The surface that this binder covered was a patch of neighbouring helices and their adjoining loops, where aliphatic and aromatic side chains lay among polar and acidic ones. It belonged to a four helix bundle protein from Hymenobacter sp. BRD67, and the binder was a helical minibinder of 65 residues.

Target sequence, possibly one domain of the protein: MVNCPGPKENILRNKSFRFAVRVVGVHQHLTTAKREYVLAKQLLRCGTSVGAMIREAEHAESKADFIHKLAIAQKEINEALYWLELLEATDYLTPPQAQSLRADATELLKLLISSLKTAKTVSRH

Starting binder: MSLRLKIMAADRDFLEKYAAMKATQAKKARRDGLEDSPEGKQARRTLKVLEGILEEIEEAEEAEQ

Here is the predicted structure of the unmutated complex.
Amino acid sequence: MVNCPGPKENILRNKSFRFAVRVVGVHQHLTTAKREYVLAKQLLRCGTSVGAMIREAEHAESKADFIHKLAIAQKEINEALYWLELLEATDYLTPPQAQSLRADATELLKLLISSLKTAKTVSRH
Amino acid sequence: MSLRLKIMAADRDFLEKYAAMKATQAKKARRDGLEDSPEGKQARRTLKVLEGILEEIEEAEEAEQ
């Protein structure tokens, strides 16, 4: 049987995939309705990379590899939060749109921080 | 300086380059008689916001000296 992630990893996988789907939709909105391509590309890359790294972490070769991949996911979600703030400040996204996306990103960030803390604590055993 | 401004200041070079791109777009729209088009309005709006952010960063940095 392939590695069976725990309940926290299942939540991370599902929420990060849902966030990636939303980011793809935001990218389409920005590029078609707003003709904004530069910030949209940045958000698309980092916003979808979070879920990809979480999926890679489920199949990590070691505890250290697992921690490394989740740390990358954490960096990617922090970058997504930055692009969402800039998109709101420049009026490419409305405050409600940006706030909704930031709420999802913040939830992912909290889950990643928690998972990393747990993994680092257990590794010292 | 606020955490928001510290994060944006760390990426000042990007903000300046993006602002320059928007300034070029706004200048082109004005030259082409398209300043009131959706694209022309957005370029001017975006540039104004970016210039404000860059000014806030500069003011905060001067206050810390």

All structures here were modelled, and all effects on binding were computed from them rather than measured. Each mutant was made from the running best and compared with it, beginning with the starting design.

The first mutant, F14Y, was a poorer predicted binder. It added a hydroxyl to an aromatic ring on the binder's first helix. Neither it nor the starting design could be placed reliably on the target, so no contacts could explain the difference.

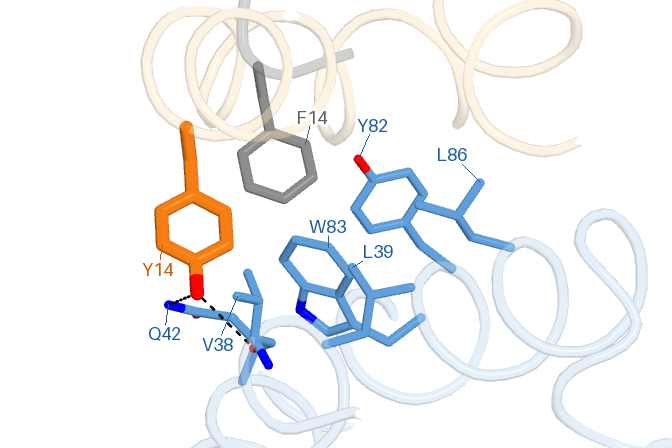
F14Y near target V38, L39, Q42 and W83, with the old side chain in gray, the new one in orange and target residues in blue. Dashes in these pictures mark polar contacts in a single prediction; some don't hold up in repeat predictions, and the text doesn't count them.

With K22M, computed binding went down. Methionine kept much of lysine's length on the first helix but gave up its charge and its ability to donate hydrogen bonds. The binder's placement remained uncertain, leaving the cause open.

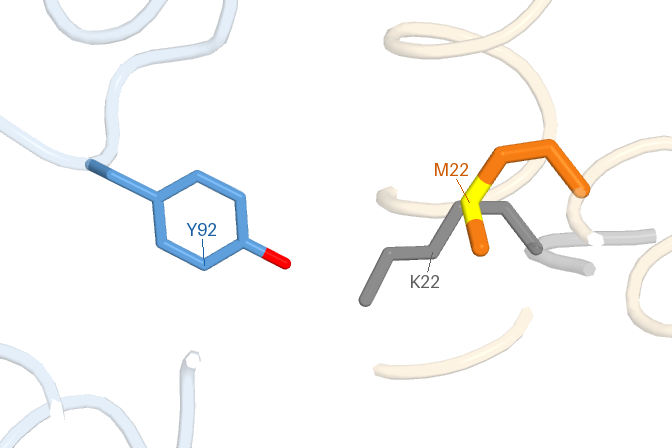
K22M beside target Y92.

Y18L was predicted to be harmful. A smaller, purely aliphatic side chain replaced the tyrosine ring and hydroxyl on the first helix. Again there was no dependable model of the complex to interpret, and the starting design stayed the running best.

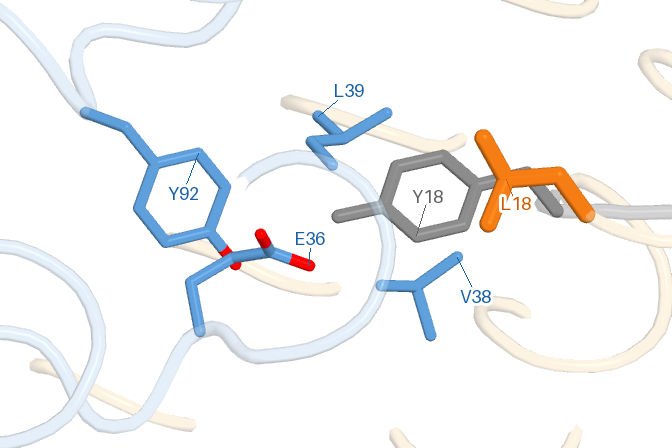
Y18L with target E36, V38, L39 and Y92.

D11H made predicted binding stronger. The binder now took up a well-defined position, in which H11, on the first helix, hydrogen-bonded to target E79 and rested against both that glutamate and target W83. An aspartate here would probably have been repelled by E79, whereas histidine could offer a hydrogen bond to the carboxylate and a flat ring to the tryptophan. D11H was carried forward.

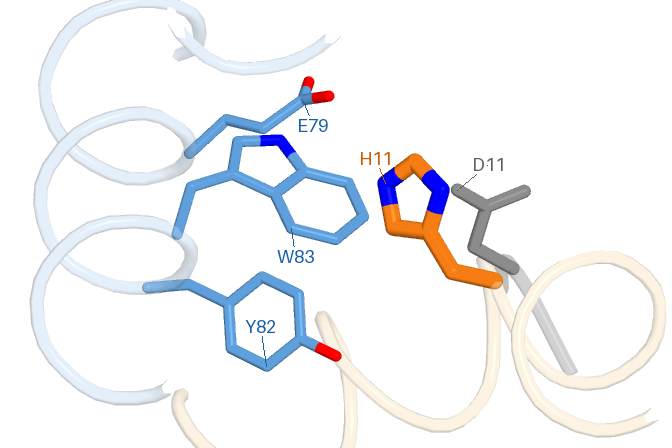
D11H with target E79, Y82 and W83, the old binder laid onto the new pose.

Y18H sent computed binding sharply down. Binder Y18 had hydrogen-bonded to E36 in a target loop while lying against target V38 and L39, and with histidine the binder lost its clear placement. The shorter, more polar ring was probably less able to cover the hydrophobic pair and reach the glutamate at once.

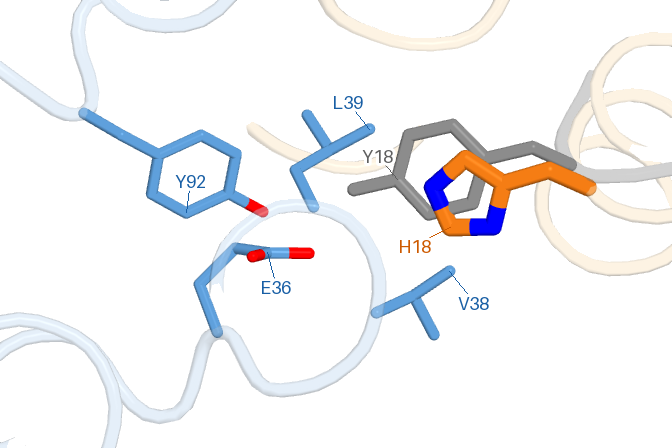
Y18H with target E36, V38, L39 and Y92.

The double mutant L34K/R45K was a better predicted binder. Position 34, in a binder loop, had no lasting contact with the target as either residue. On the second helix, K45 kept arginine's salt bridge and packing with target D91, but gave up a hydrogen bond to the backbone of target A89 and contact with target T90. Elsewhere, binder L15 gained contact with target Y82, and binder E39 lost a salt bridge to target R35. These mixed changes did not readily explain the gain, and neither substitution could be credited alone. Both joined D11H in the running best.

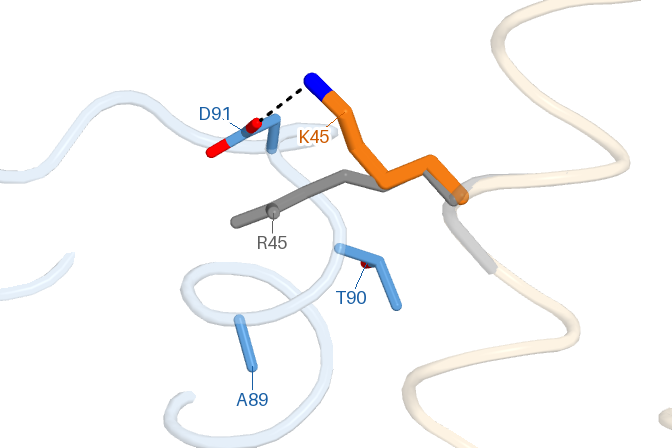
R45K with target A89, T90 and D91.

Predicted binding was weaker with M21F. The methionine, on the binder's first helix, had only grazed target V38, and phenylalanine found no consistent partner. A rigid ring may have been unable to follow the flexible chain toward the valine, though so faint a contact explained little.

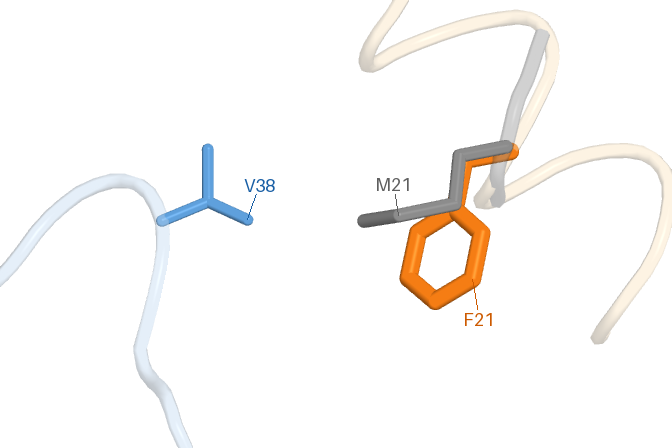
M21F beside target V38.

R4Y gave a poorer predicted binder. Near the start of the first helix, R4 had lain along target E85 and formed a salt bridge with it. Tyrosine merely brushed that glutamate, and the contact between binder L15 and target Y82 also disappeared. Losing a positive charge opposite an acidic residue was a plausible cause.

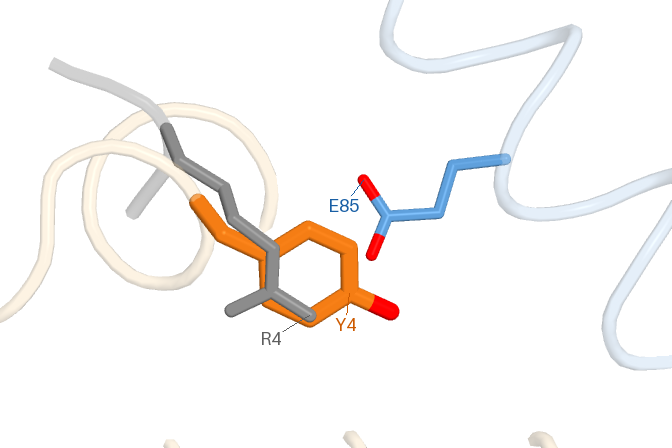
R4Y beside target E85.

F14W was predicted to be very harmful. In the running best, binder F14 sat among target V38, L39, Q42 and W83, but the tryptophan mutant had no reliable bound position. The space between these residues was probably too tight for a double ring, a reading that also fitted the earlier result with tyrosine.

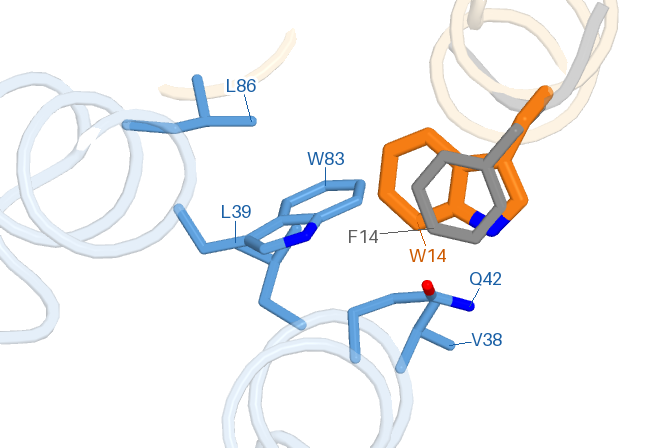
F14W with target V38, L39, Q42, W83 and L86.

With F14L, computed binding went up. Leucine still touched target V38, Q42 and W83, though no longer L39. Binder L3 also came against target N78, while binder L15 parted from target Y82. Since both larger aromatics had fared worse than phenylalanine, a compact hydrophobic side chain may have let the first helix settle more comfortably. The running best now carried D11H/F14L/L34K/R45K.

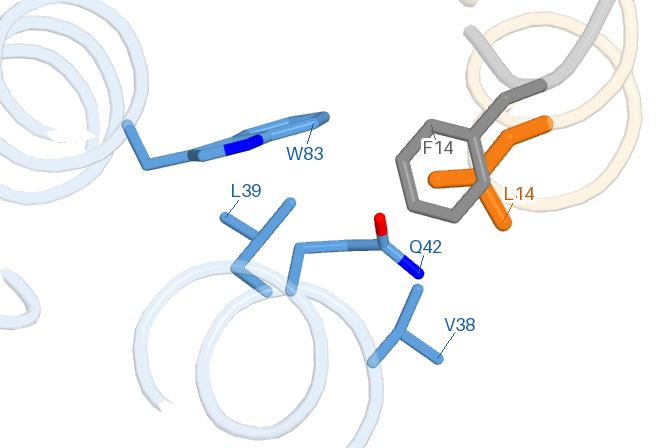
F14L with target V38, L39, Q42 and W83.

L15Y made predicted binding much weaker. Binder L15 had leaned on target W83 from the first helix, and with tyrosine the complex could no longer be modelled with confidence. The longer, hydroxyl-tipped ring may have crowded the target's own aromatic side chains.

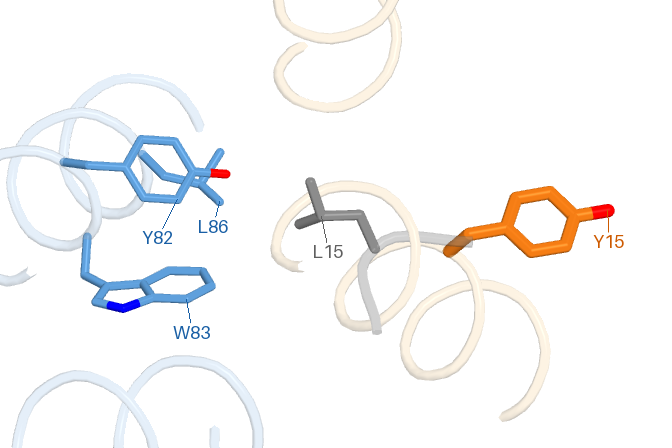
L15Y with target Y82, W83 and L86, the mutant laid onto the earlier design's pose.

Y18D was a far poorer predicted binder. Where tyrosine had linked target E36 with the V38 and L39 patch, aspartate left the binder without a settled position. It offered little hydrophobic surface and would have brought a negative charge toward E36. Like leucine and histidine, it lacked the long ring with a donor at its tip that this site seemed to favor.

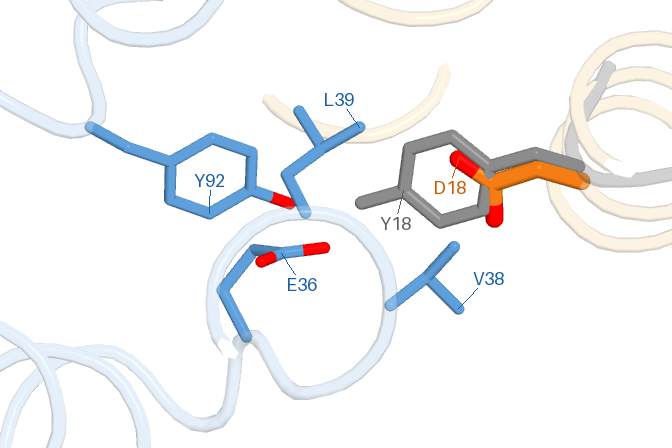
Y18D with target E36, V38, L39 and Y92.

M8N/Q42I lowered computed binding. On the binder's first helix, N8 kept methionine's contact with target Y82 and added a hydrogen bond to it. On the second helix, binder Q42 had hydrogen-bonded to the backbone of target T90 and touched target Y92, and isoleucine kept only the Y92 contact. Binder I7 also lost touch with target N78. The missing backbone bond may have outweighed the new bond, but the two substitutions were not tested separately.

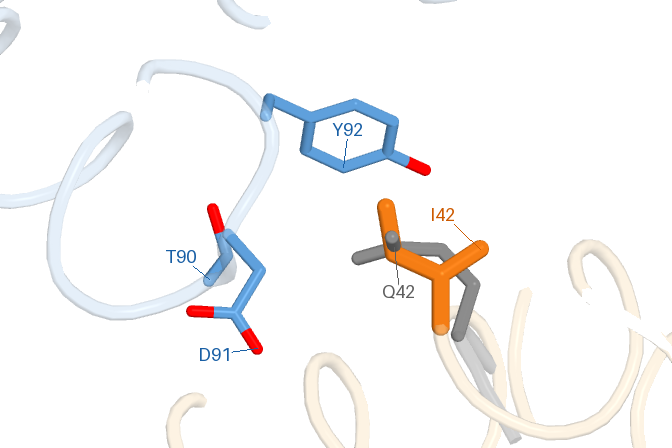
Binder Q42I with target T90, D91 and Y92.

Computed binding fell steeply with L15N. The leucine's contact with target W83 gave way to an uncertain placement of the whole binder. Asparagine is close to leucine in size but polar, so this result and L15Y together suggested that the position needed both modest bulk and a hydrophobic surface.

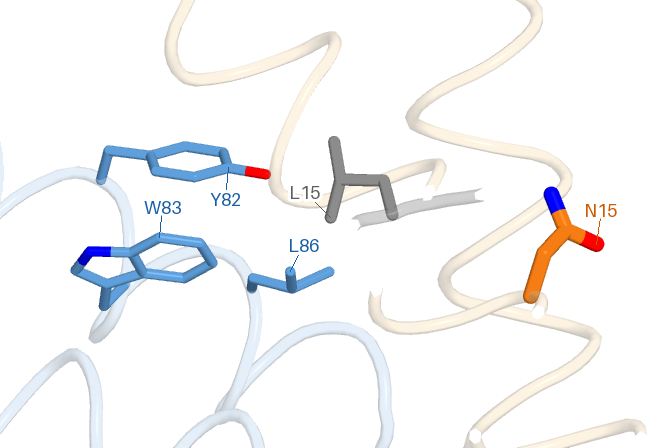
L15N with target Y82, W83 and L86, the mutant laid onto the earlier design's pose.

A10R was predicted to be harmless, leaving binding about unchanged. Alanine, on the first helix, had made no regular contact with the target. Arginine reached target E79 to form a salt bridge, but also came near the positive charge of target K75. Attraction and repulsion may have cancelled, and the substitution was not kept.

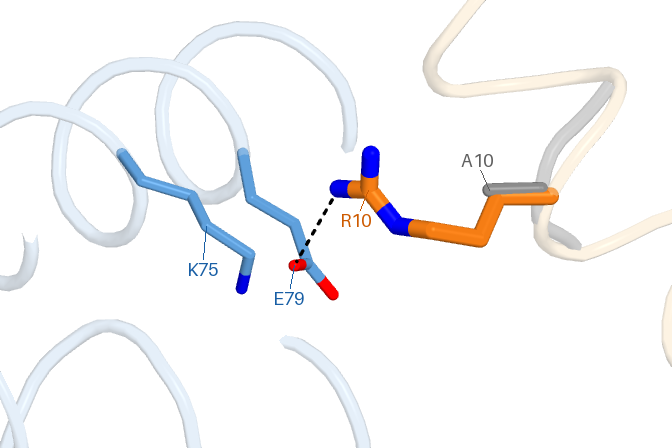
A10R with target K75 and E79.

L14P/Q42R produced a much poorer predicted binder. Before the change, binder L14 had nestled against target V38, Q42 and W83, while the binder's own Q42 engaged target T90 and Y92. Afterward there was no trustworthy pose. Proline in the middle of a helix removes a backbone hydrogen bond and could have distorted the binding face, but the bulkier, charged arginine might also have contributed.

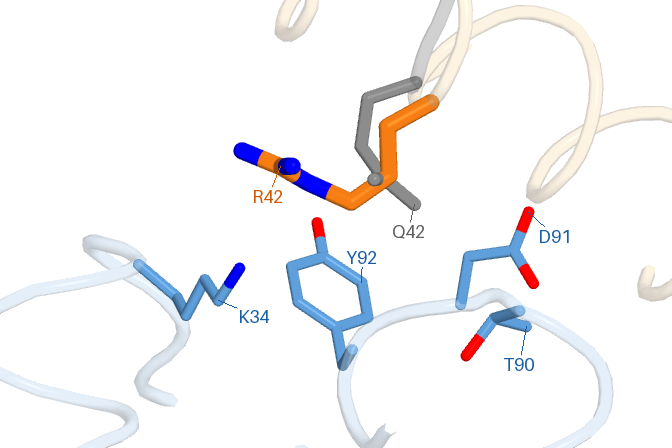
Binder Q42R with target K34, T90, D91 and Y92.

Predicted binding was far weaker with L50Y. On the second helix, binder L50 had met target L86 in a simple hydrophobic contact, and the mutant could not be positioned reliably. Tyrosine was probably too large or too polar for the space that leucine had filled.

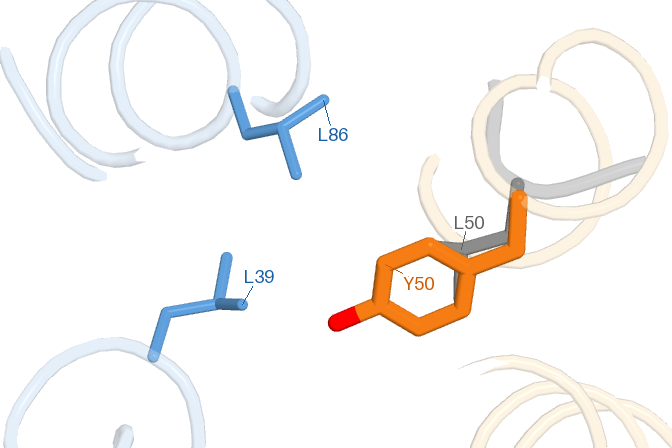
L50Y with target L39 and L86.

Y18H, tried again on a running best that had since acquired F14L/L34K/R45K, was predicted to be strongly harmful. This time the contacts could be read: histidine still lay against target V38 and L39, but the hydrogen bond to target E36 was gone. That pointed to the reach of tyrosine's hydroxyl as an important feature, one that every replacement at this position had lacked.

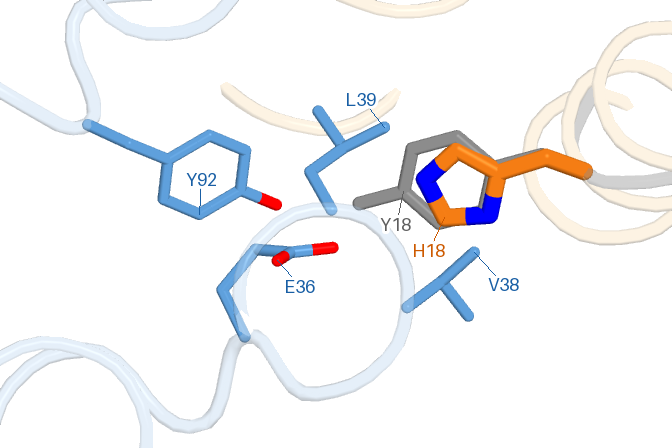
Y18H with target E36, V38, L39 and Y92.

M8P was predicted to be helpful. Proline rested against target Y82, as methionine had, while binder L3 lost its contact with target N78 and binder R4 lost its salt bridge to target E85. The contacts alone did not account for the gain. Proline rings often sit well on aromatic faces, and this one, nearer the start of the helix than position 14, may have shifted the first few residues without disturbing the main interface. M8P was kept.

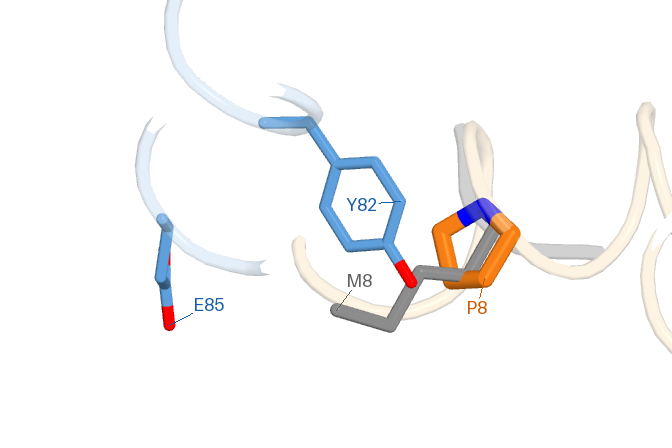
M8P with target Y82 and E85.

The overall best design carried M8P/D11H/F14L/L34K/R45K. It was a far better predicted binder than the starting design, and its interface was modelled with confidence.

Final binder: MSLRLKIPAAHRDLLEKYAAMKATQAKKARRDGKEDSPEGKQARKTLKVLEGILEEIEEAEEAEQ

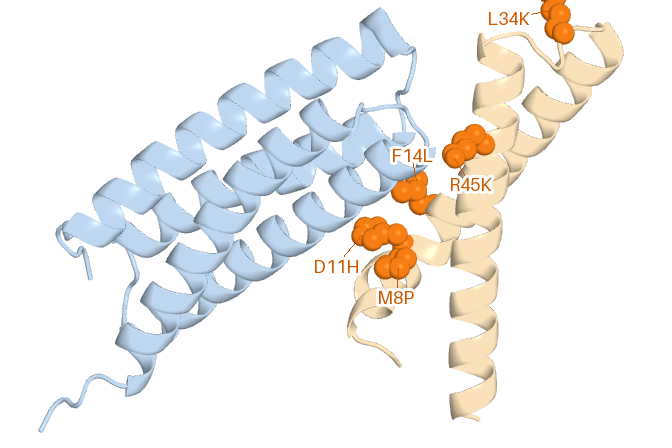
The whole final complex, with the target in pale blue, the binder in pale orange and the side chains that differ from the start as orange spheres.

The predictions favored a binder whose first helix carried most of the interface, through positions 11, 14, 15 and 18. At 11, they preferred histidine to aspartate, with a ring that could hydrogen-bond to target E79 and lie against target W83. At 14 and 15, they favored leucine, compact and hydrophobic, facing target V38 and Q42 from the former and target W83 from the latter. At 18, they favored tyrosine over everything else tried, covering target V38 and L39 while reaching target E36. On either side of this core, binder I7 met target N78, E79 and Y82, binder P8 met target Y82, and binder K22 hydrogen-bonded to target Y92.

The second helix supplied the rest. Binder Q42 bonded to the backbone of target T90 and touched target Y92, while binder K45, T46 and V49 gathered around target T90, with V49 also reaching target A89. Glutamine looked the safer choice at 42, although it was only ever changed alongside another residue, and leucine was strongly preferred to tyrosine at 50.

The predictions disfavored large aromatics at binder positions 14, 15 and 50, a polar side chain at 15, an acid at 11 or 18, and any of the shorter replacements for Y18. Aromatics at 4 and 21 and methionine at 22 also weakened computed binding. An added salt bridge or hydrogen bond was no guarantee of improvement. What the models favored on this target was moderately sized hydrophobic side chains in the middle of the patch, flanked by hydrogen-bond donors able to reach its glutamates.